The target is a RelE family toxin from a type II toxin-antitoxin system of Corynebacterium marambiense.

Target sequence: MSDGNFQVEFTTDAKEDLRDLDGGSQKRVAAAIKNKLAVAPQGYGHPLGSRRGGDLTGFRKLAVGDRDLSIIYEVVNGDRVVIWWVIGNRSDDECYSLT

We begin with a helical minibinder of 82 residues: SQEETIRLIKEKSRLVNRIRNEEDYEIVRRVAKRLIQIIIRLDELGEDYPPEILESAKFFVRKARELEAKVEAIEAAEAAAQ

This is the structural model for those sequences.
Amino acid sequence: MSDGNFQVEFTTDAKEDLRDLDGGSQKRVAAAIKNKLAVAPQGYGHPLGSRRGGDLTGFRKLAVGDRDLSIIYEVVNGDRVVIWWVIGNRSDDECYSLT
Amino acid sequence: SQEETIRLIKEKSRLVNRIRNEEDYEIVRRVAKRLIQIIIRLDELGEDYPPEILESAKFFVRKARELEAKVEAIEAAEAAAQ
Repeated sequence: MSDGNFQVEFTTDAKEDLRDLDGGSQKRVAAAIKNKLAVAPQGYGHPLGSRRGGDLTGFRKLAVGDRDLSIIYEVVNGDRVVIWWVIGNRSDDECYSLT
Repeated sequence: SQEETIRLIKEKSRLVNRIRNEEDYEIVRRVAKRLIQIIIRLDELGEDYPPEILESAKFFVRKARELEAKVEAIEAAEAAAQ
């Protein structure tokens, strides 16, 4: 009945992704994490790959801003949220080749 | 669009083939992130895509997490020795 806050953890990639955002975007992402994901992470966002009938990856996606950013996260043991990445929704966000 | 879907699937195939036996932690992390970006874009386009893309992403994310844990354990041991 009463909700407890989830512990929020960040991967190294998530910390770098946040650091690379402008200050306004950092504030919006931080607010979404604090006010939505730390409180009720399964009540917000959507399972990644849900078009294929459920949670196939274990990851969830929450859109932030005018849907130009996505927080990729995982809910662990029902009491922790691991923030994996913060990703731009436009693929032309200076896509870097790994070749 | 269907052209973008085809390009994304081809990119996934190249990434998987290039790093199949990769052991460099940072390369594995970057590929896993890119595979997730591809999945996000395919979902936005509303296109069907092979389930193997999801399995590849899960595999490399798990591998990257295991490698990260090893690095953290080594760094913690070094800090304690100082």

The target's site has a hydrophobic middle, made of L48, F59, I72, W84, W85 and I87. Around it lie acidic residues, including D13, E16, D17 and E74, and a loop carrying R51 and R52. The binder meets it mainly with helices 2 and 3.

Every structure and every effect on binding here is computed, not measured. Each mutant is made from the best design so far, called the reference, and compared with it.

## Mutant 1: K33R and K58A

The binder's K33, on helix 2, forms a salt bridge with target D17 and touches W85. Its K58, on helix 3, touches target T57 and hydrogen-bonds to the L56 backbone. Would K33R with K58A make a stronger or a weaker candidate?

Neither; the predictions are about equal, and the reference stays. R33 keeps its partners and adds target I87, while A58 loses the hydrogen bond. Gains and losses may cancel, or may all be small.

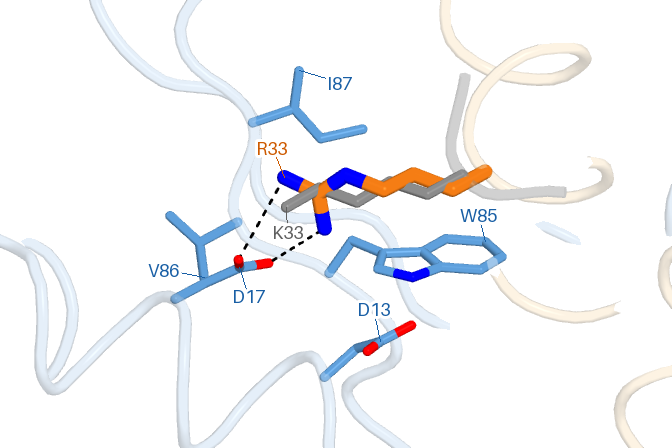
K33R near target D17, W85 and I87, with the old side chain gray, the new one orange and target residues blue. The close-ups each come from a single predicted structure, whose polar contacts are dashed; the description keeps to bonds found in a majority of the models.

## Mutant 2: I36M and Q37L

On helix 2, I36 rests against target L48, F59, I72 and W85, and Q37 against target I87. Do I36M and Q37L damage binding?

They don't; predicted binding is stable, and we keep the reference. M36 retains only target F59 and W85, and L37 still meets I87. New contacts elsewhere may compensate.

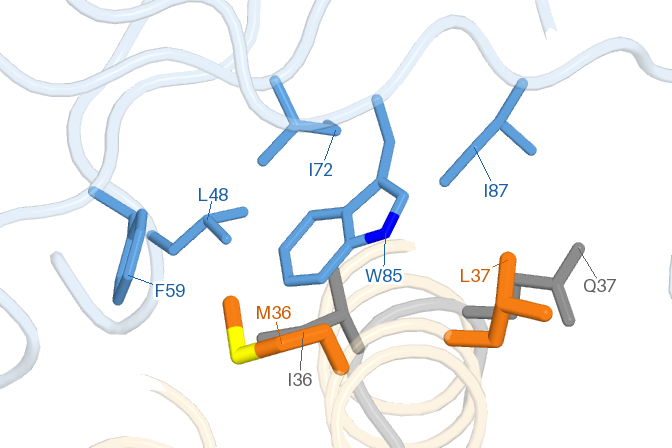
I36M and Q37L beside target L48, F59, I72, W85 and I87.

## Mutant 3: V61F and R65F

On helix 3, V61 sits against target F59, W84 and W85, while R65 pairs with target E74 and touches W84. After V61F and R65F, how well does the binder bind?

Less well, by prediction. The mutant cannot be placed reliably, so we have no new contacts to read. Phenylalanine may crowd the aromatic patch, or the salt bridge may be missed.

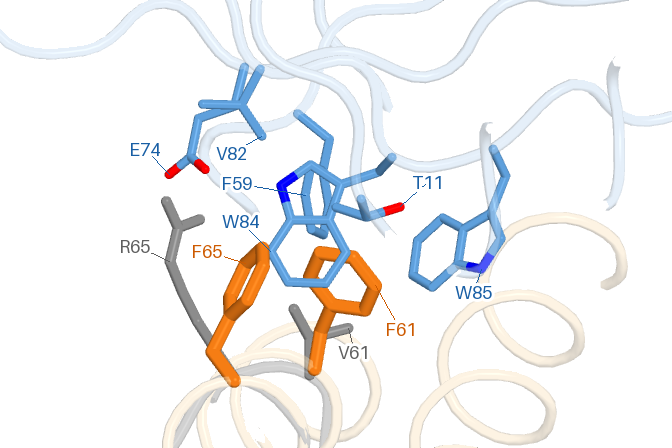
V61F and R65F laid onto the reference pose, near target F59, E74, W84 and W85.

## Mutant 4: V61A

Now take that same valine, facing target F59, W84 and W85, and shrink it. Would V61A be a stronger or a weaker candidate?

Stronger, the prediction says, and it becomes the reference. A61 still touches both tryptophans, and the binder shifts, its R29 gaining a salt bridge to target E16 and its R62 one to target E74. A small side chain plausibly lets the helix settle better against those bulky rings.

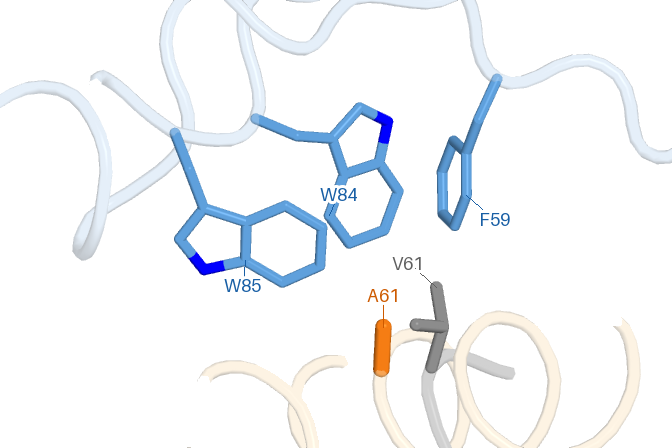
V61A against target F59, W84 and W85.

## Mutant 5: D43Y and A61D

D43, on helix 2, only grazes target L48, G49 and R51, while A61 lies on target W84 and W85. Do D43Y and A61D harm binding?

They do; predicted binding suffers badly, and no dependable pose emerges. Burying a carboxylate against aromatic rings is a likely cost, since it must shed water, though the tyrosine may contribute.

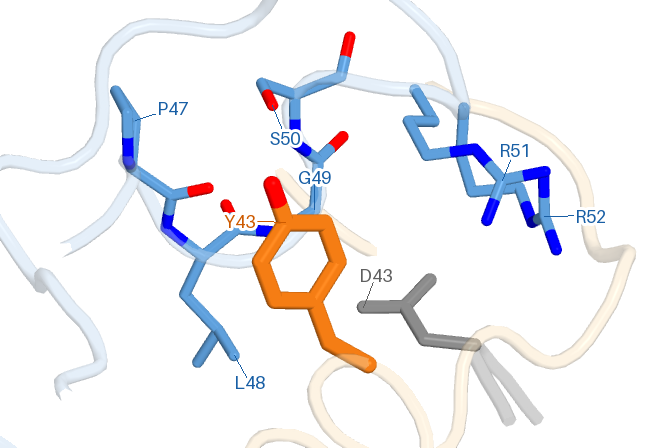
D43Y laid onto the reference pose, near target L48, G49, R51 and R52.

## Mutant 6: K33R

The binder's K33 still pairs with target D17 and leans on W85. With K33R alone, how well does it bind?

About as well as before, as modelled, so lysine stays. Arginine makes the same contacts, which suggests that either positive side chain serves here.

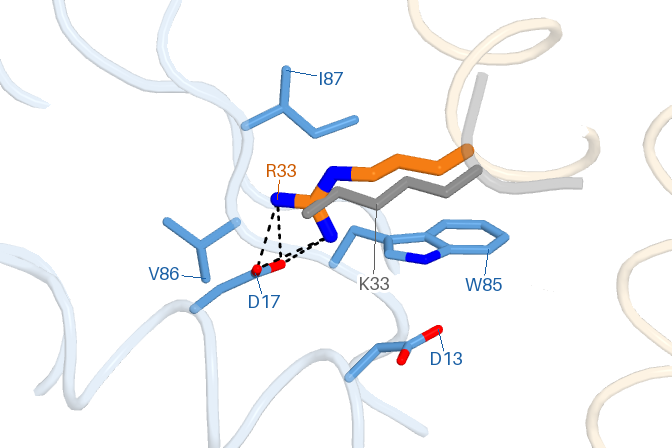
K33R beside target D13, D17 and W85.

## Mutant 7: K58R

In this reference, the binder's K58 lies against target T57 and F59. Is K58R a stronger candidate or a weaker one?

Neither; it is predicted to be equivalent and is set aside. R58 touches target L56 and T57 and hydrogen-bonds to the T57 backbone, but binder R62 loses its bridge to target E74, perhaps an even trade.

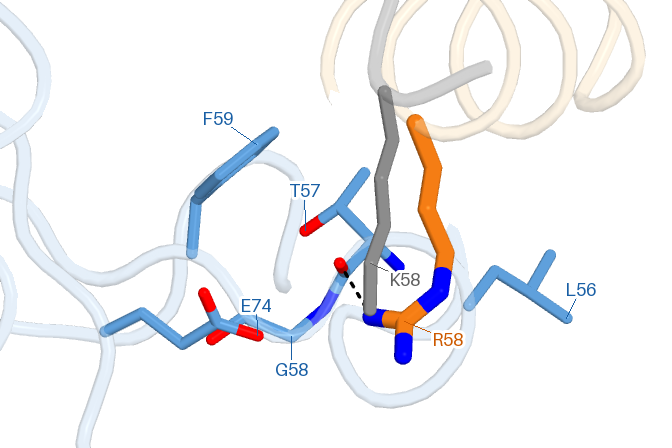
K58R near target L56, T57, F59 and E74.

## Mutant 8: E11Q

Over on helix 1, E11 just brushes target L98. Does removing its charge with E11Q damage binding?

It doesn't; computed binding holds steady, and the reference is unchanged. Q11 has no lasting contact with the target, so this position probably contributes little.

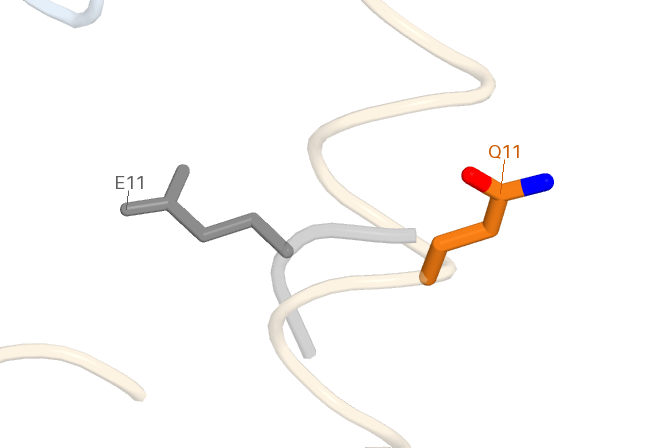
E11Q with the old binder laid onto the new pose, and no target residue near enough to draw.

## Mutant 9: I36M and K58A

The binder's I36 now touches target L48, F59, W85 and I87, and its K58 touches target T57 and F59. After I36M and K58A, how well does it bind?

Better than before, by prediction, and both edits are carried forward. M36 adds target I72, A58 keeps both neighbours, and binder R62 gains contact with target F59 and a hydrogen bond to the T57 backbone. Flexible methionine may fit the patch while alanine makes room for R62, but we cannot divide the credit. Notice that each edit appears in a neutral pair before V61A, so context seems to matter.

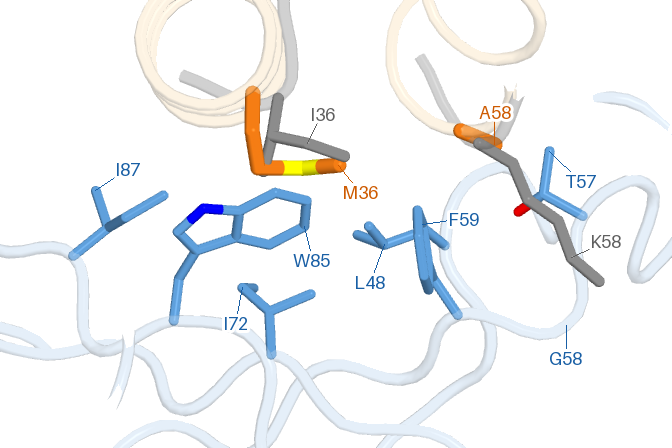
I36M and K58A among target L48, T57, F59, I72, W85 and I87.

## Mutant 10: M36R and E68K

The binder's M36 spans target L48, F59, I72, W85 and I87, and E68, on helix 3, hydrogen-bonds to target T12. Would M36R with E68K be stronger or weaker?

Far weaker, in the prediction. The pose moves, R36 holds only target W85 and I87, and binder A58 leaves target T57 and F59. K68 does find a salt bridge with target E16. Charge in the hydrophobic middle is the likelier culprit, though neither edit is tested alone.

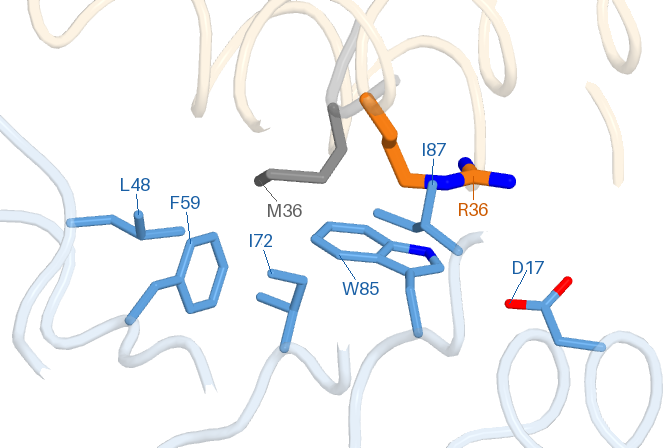
M36R near target L48, F59, I72, W85 and I87.

## Mutant 11: I40V

I40, on helix 2, contacts target I72 and I87. Does trimming it with I40V hurt binding?

It doesn't; predicted binding is about the same, and isoleucine stays. V40 keeps both contacts and adds target N89, so a slightly smaller hydrophobic group appears sufficient.

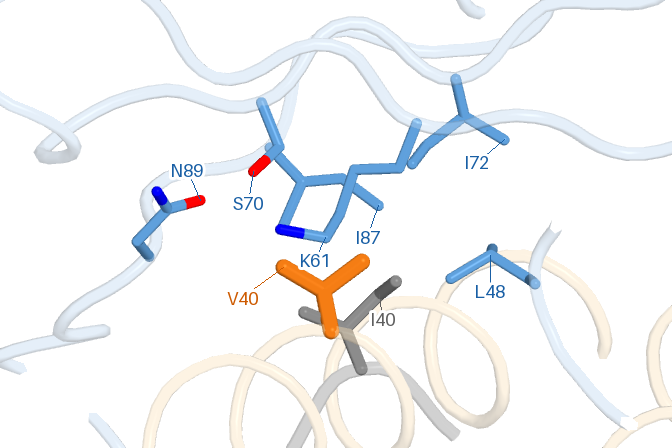
I40V beside target I72, I87 and N89.

## Mutant 12: Q37L

The binder's Q37 rests on target I87. After Q37L alone, how well does it bind?

Probably about as well, the modelling says, so glutamine remains. L37 touches target I87 and Y96, but binder M36 loses target I72 and I87. Leucine may merely redistribute the packing.

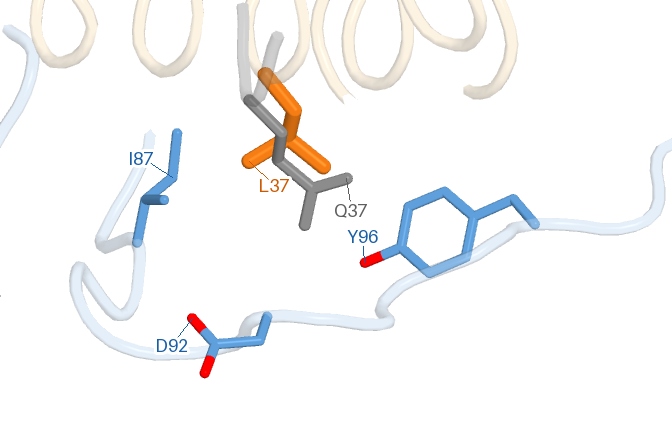
Q37L near target I87, D92 and Y96.

## Mutant 13: R65E

The binder's R65 now forms a salt bridge with target E9 and touches T11 and W84. Would the charge reversal R65E make a stronger or a weaker candidate?

Neither; the two are computed to be about equal, and the reference stands. E65 loses the bridge but still lies on target W84, suggesting that this salt bridge is dispensable.

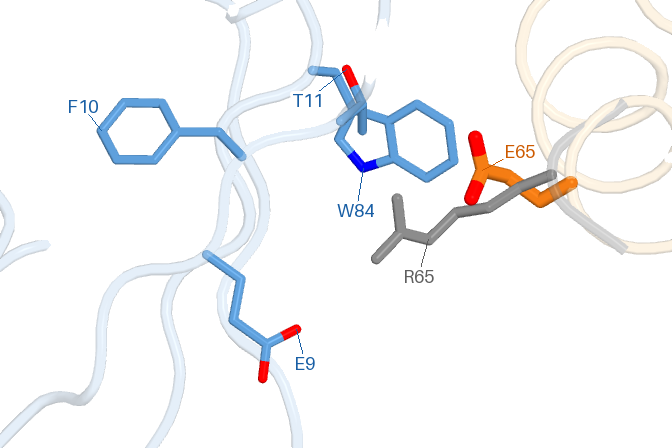
R65E beside target E9, T11 and W84.

## Mutant 14: K33R and I39L

On helix 2, K33 contacts target D17 and W85, while I39 now has no regular partner on the target. Do K33R and I39L damage binding?

They don't; predicted binding improves, giving a new reference. R33 keeps the old contacts, touches target D13 and adds a salt bridge to D93. L39 finds no steady partner, but the pose shifts, bringing binder I40 to target L48 and the backbone of binder E47 to target R51.

Arginine's broad charged tip may suit these clustered acids. Yet K33R alone is neutral in an earlier reference, so the gain belongs to the pair.

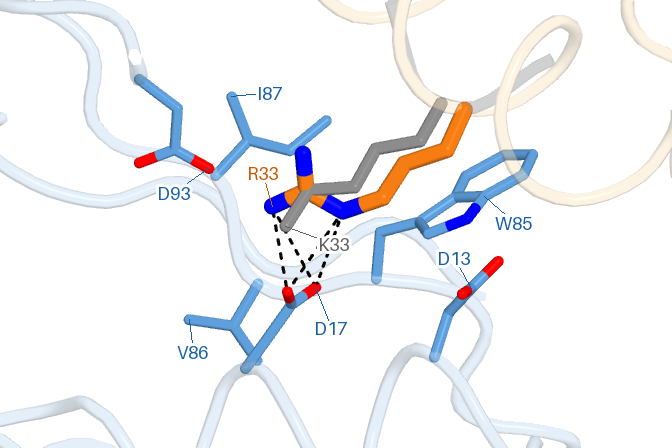
K33R among target D13, D17, W85 and D93.

## Mutant 15: I19Y and Q37L

I19, on helix 1, makes no lasting target contact, and the binder's Q37 still meets target I87. After I19Y and Q37L, how well does it bind?

Less well, as predicted. Y19 stays out of steady contact and L37 keeps target I87, but the pose shifts and binder D43 loses a salt bridge to target R51. Since Q37L is tolerated earlier, tyrosine may be disturbing the binder's own packing, although this pair cannot establish that.

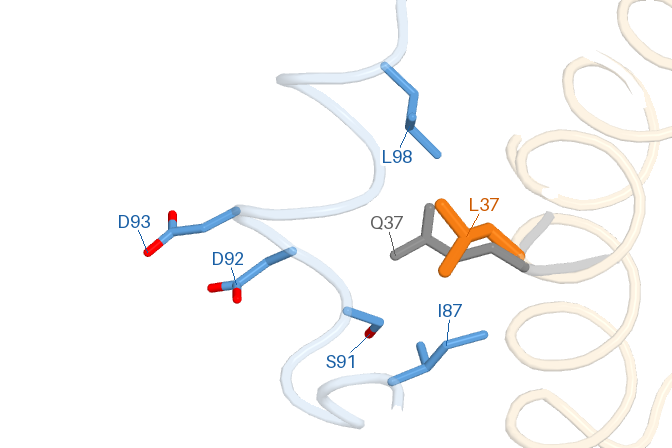
Q37L near target I87, D92, D93 and L98.

## Mutant 16: R14E

R14, on helix 1, only skims target L98 and T99. Would R14E be stronger or weaker?

Weaker, by computation. E14 makes no consistent target contact, and the contacts don't explain the loss. Longer-range charge effects or changes within the binder are possible.

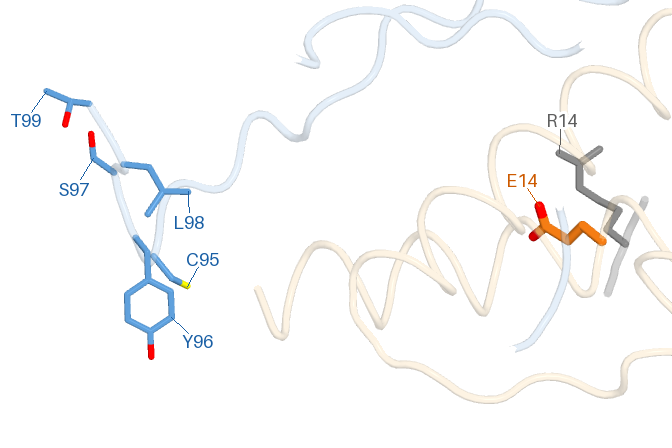
R14E near target L98 and T99.

## Mutant 17: R34H and E44D

On helix 2, R34 lightly touches target D93 and C95, and E44 lies against target N89. Do R34H and E44D impair binding?

They do; predicted binding falls sharply. H34 meets target L98, while the shorter D44 leaves N89 and scarcely reaches target R67. Several contacts gained in mutant 14 disappear, so one or both original side chains may help hold that arrangement.

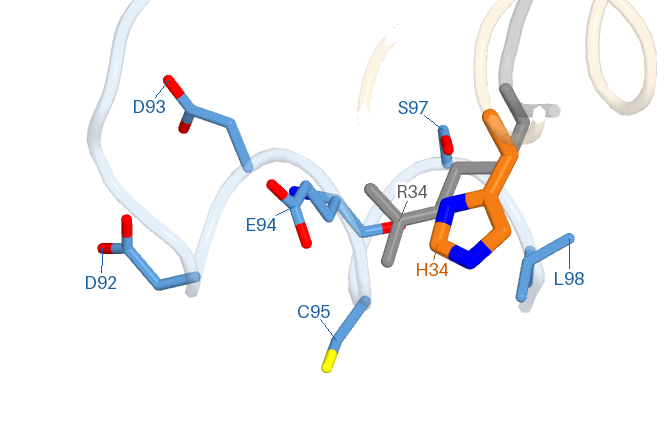
R34H beside target D93, C95 and L98.

## Mutant 18: L54A

L54, on helix 3, nestles against target L48 and T57. After L54A, how well does the binder bind?

Less well than before, the prediction says. A54 touches target G49 instead, and the binder shifts, losing the backbone hydrogen bond from its E47 to target R51. Leucine probably fills space that alanine cannot.

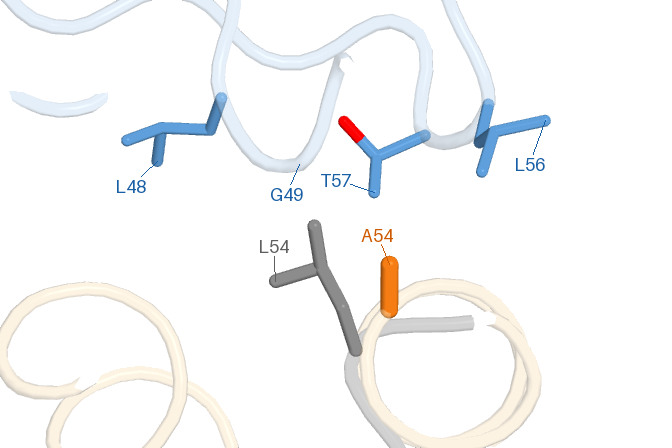
L54A near target L48, G49, L56 and T57.

## What the target wants

The best design is mutant 14, carrying K33R, I36M, I39L, K58A and V61A. It is predicted to bind far better than the starting design, with a confidently modelled interface.

Its sequence: SQEETIRLIKEKSRLVNRIRNEEDYEIVRRVARRLMQILIRLDELGEDYPPEILESAAFFARKARELEAKVEAIEAAEAAAQ

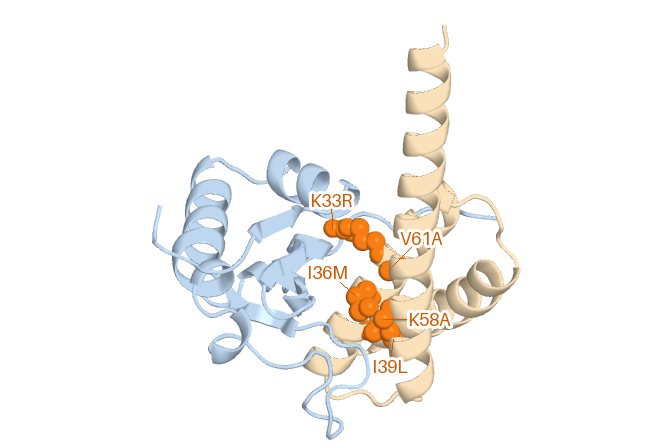
The whole final complex, with the target pale blue, the binder pale orange and side chains that differ from the start as orange spheres.

So what do the predictions favor? In the middle, they favor hydrophobic side chains sized to their place. On the binder, that means a small alanine at 61 against target W84 and W85, but a full leucine at 54 against target L48 and T57. Methionine at 36 covers target L48, F59 and W85, and is favored together with alanine at 58. Position 40 accepts isoleucine or valine, while leucine at 37 offers no predicted advantage.

Around the rim, the favored design offers complementary charges. Binder R29, R33 and R62 face the target's acids, with R33 favored in company with L39, and binder D43 and D48 face target R51 and R52. Not every bridge seems necessary, as binder position 65 tolerates charge reversal.

The predictions discourage shrinking the binder's L54 or reversing the charge of its R14. They also caution against bulk or charge at 61, charge at 36, tyrosine at 19, and replacing R34 and E44 together, although those warnings all come from paired edits.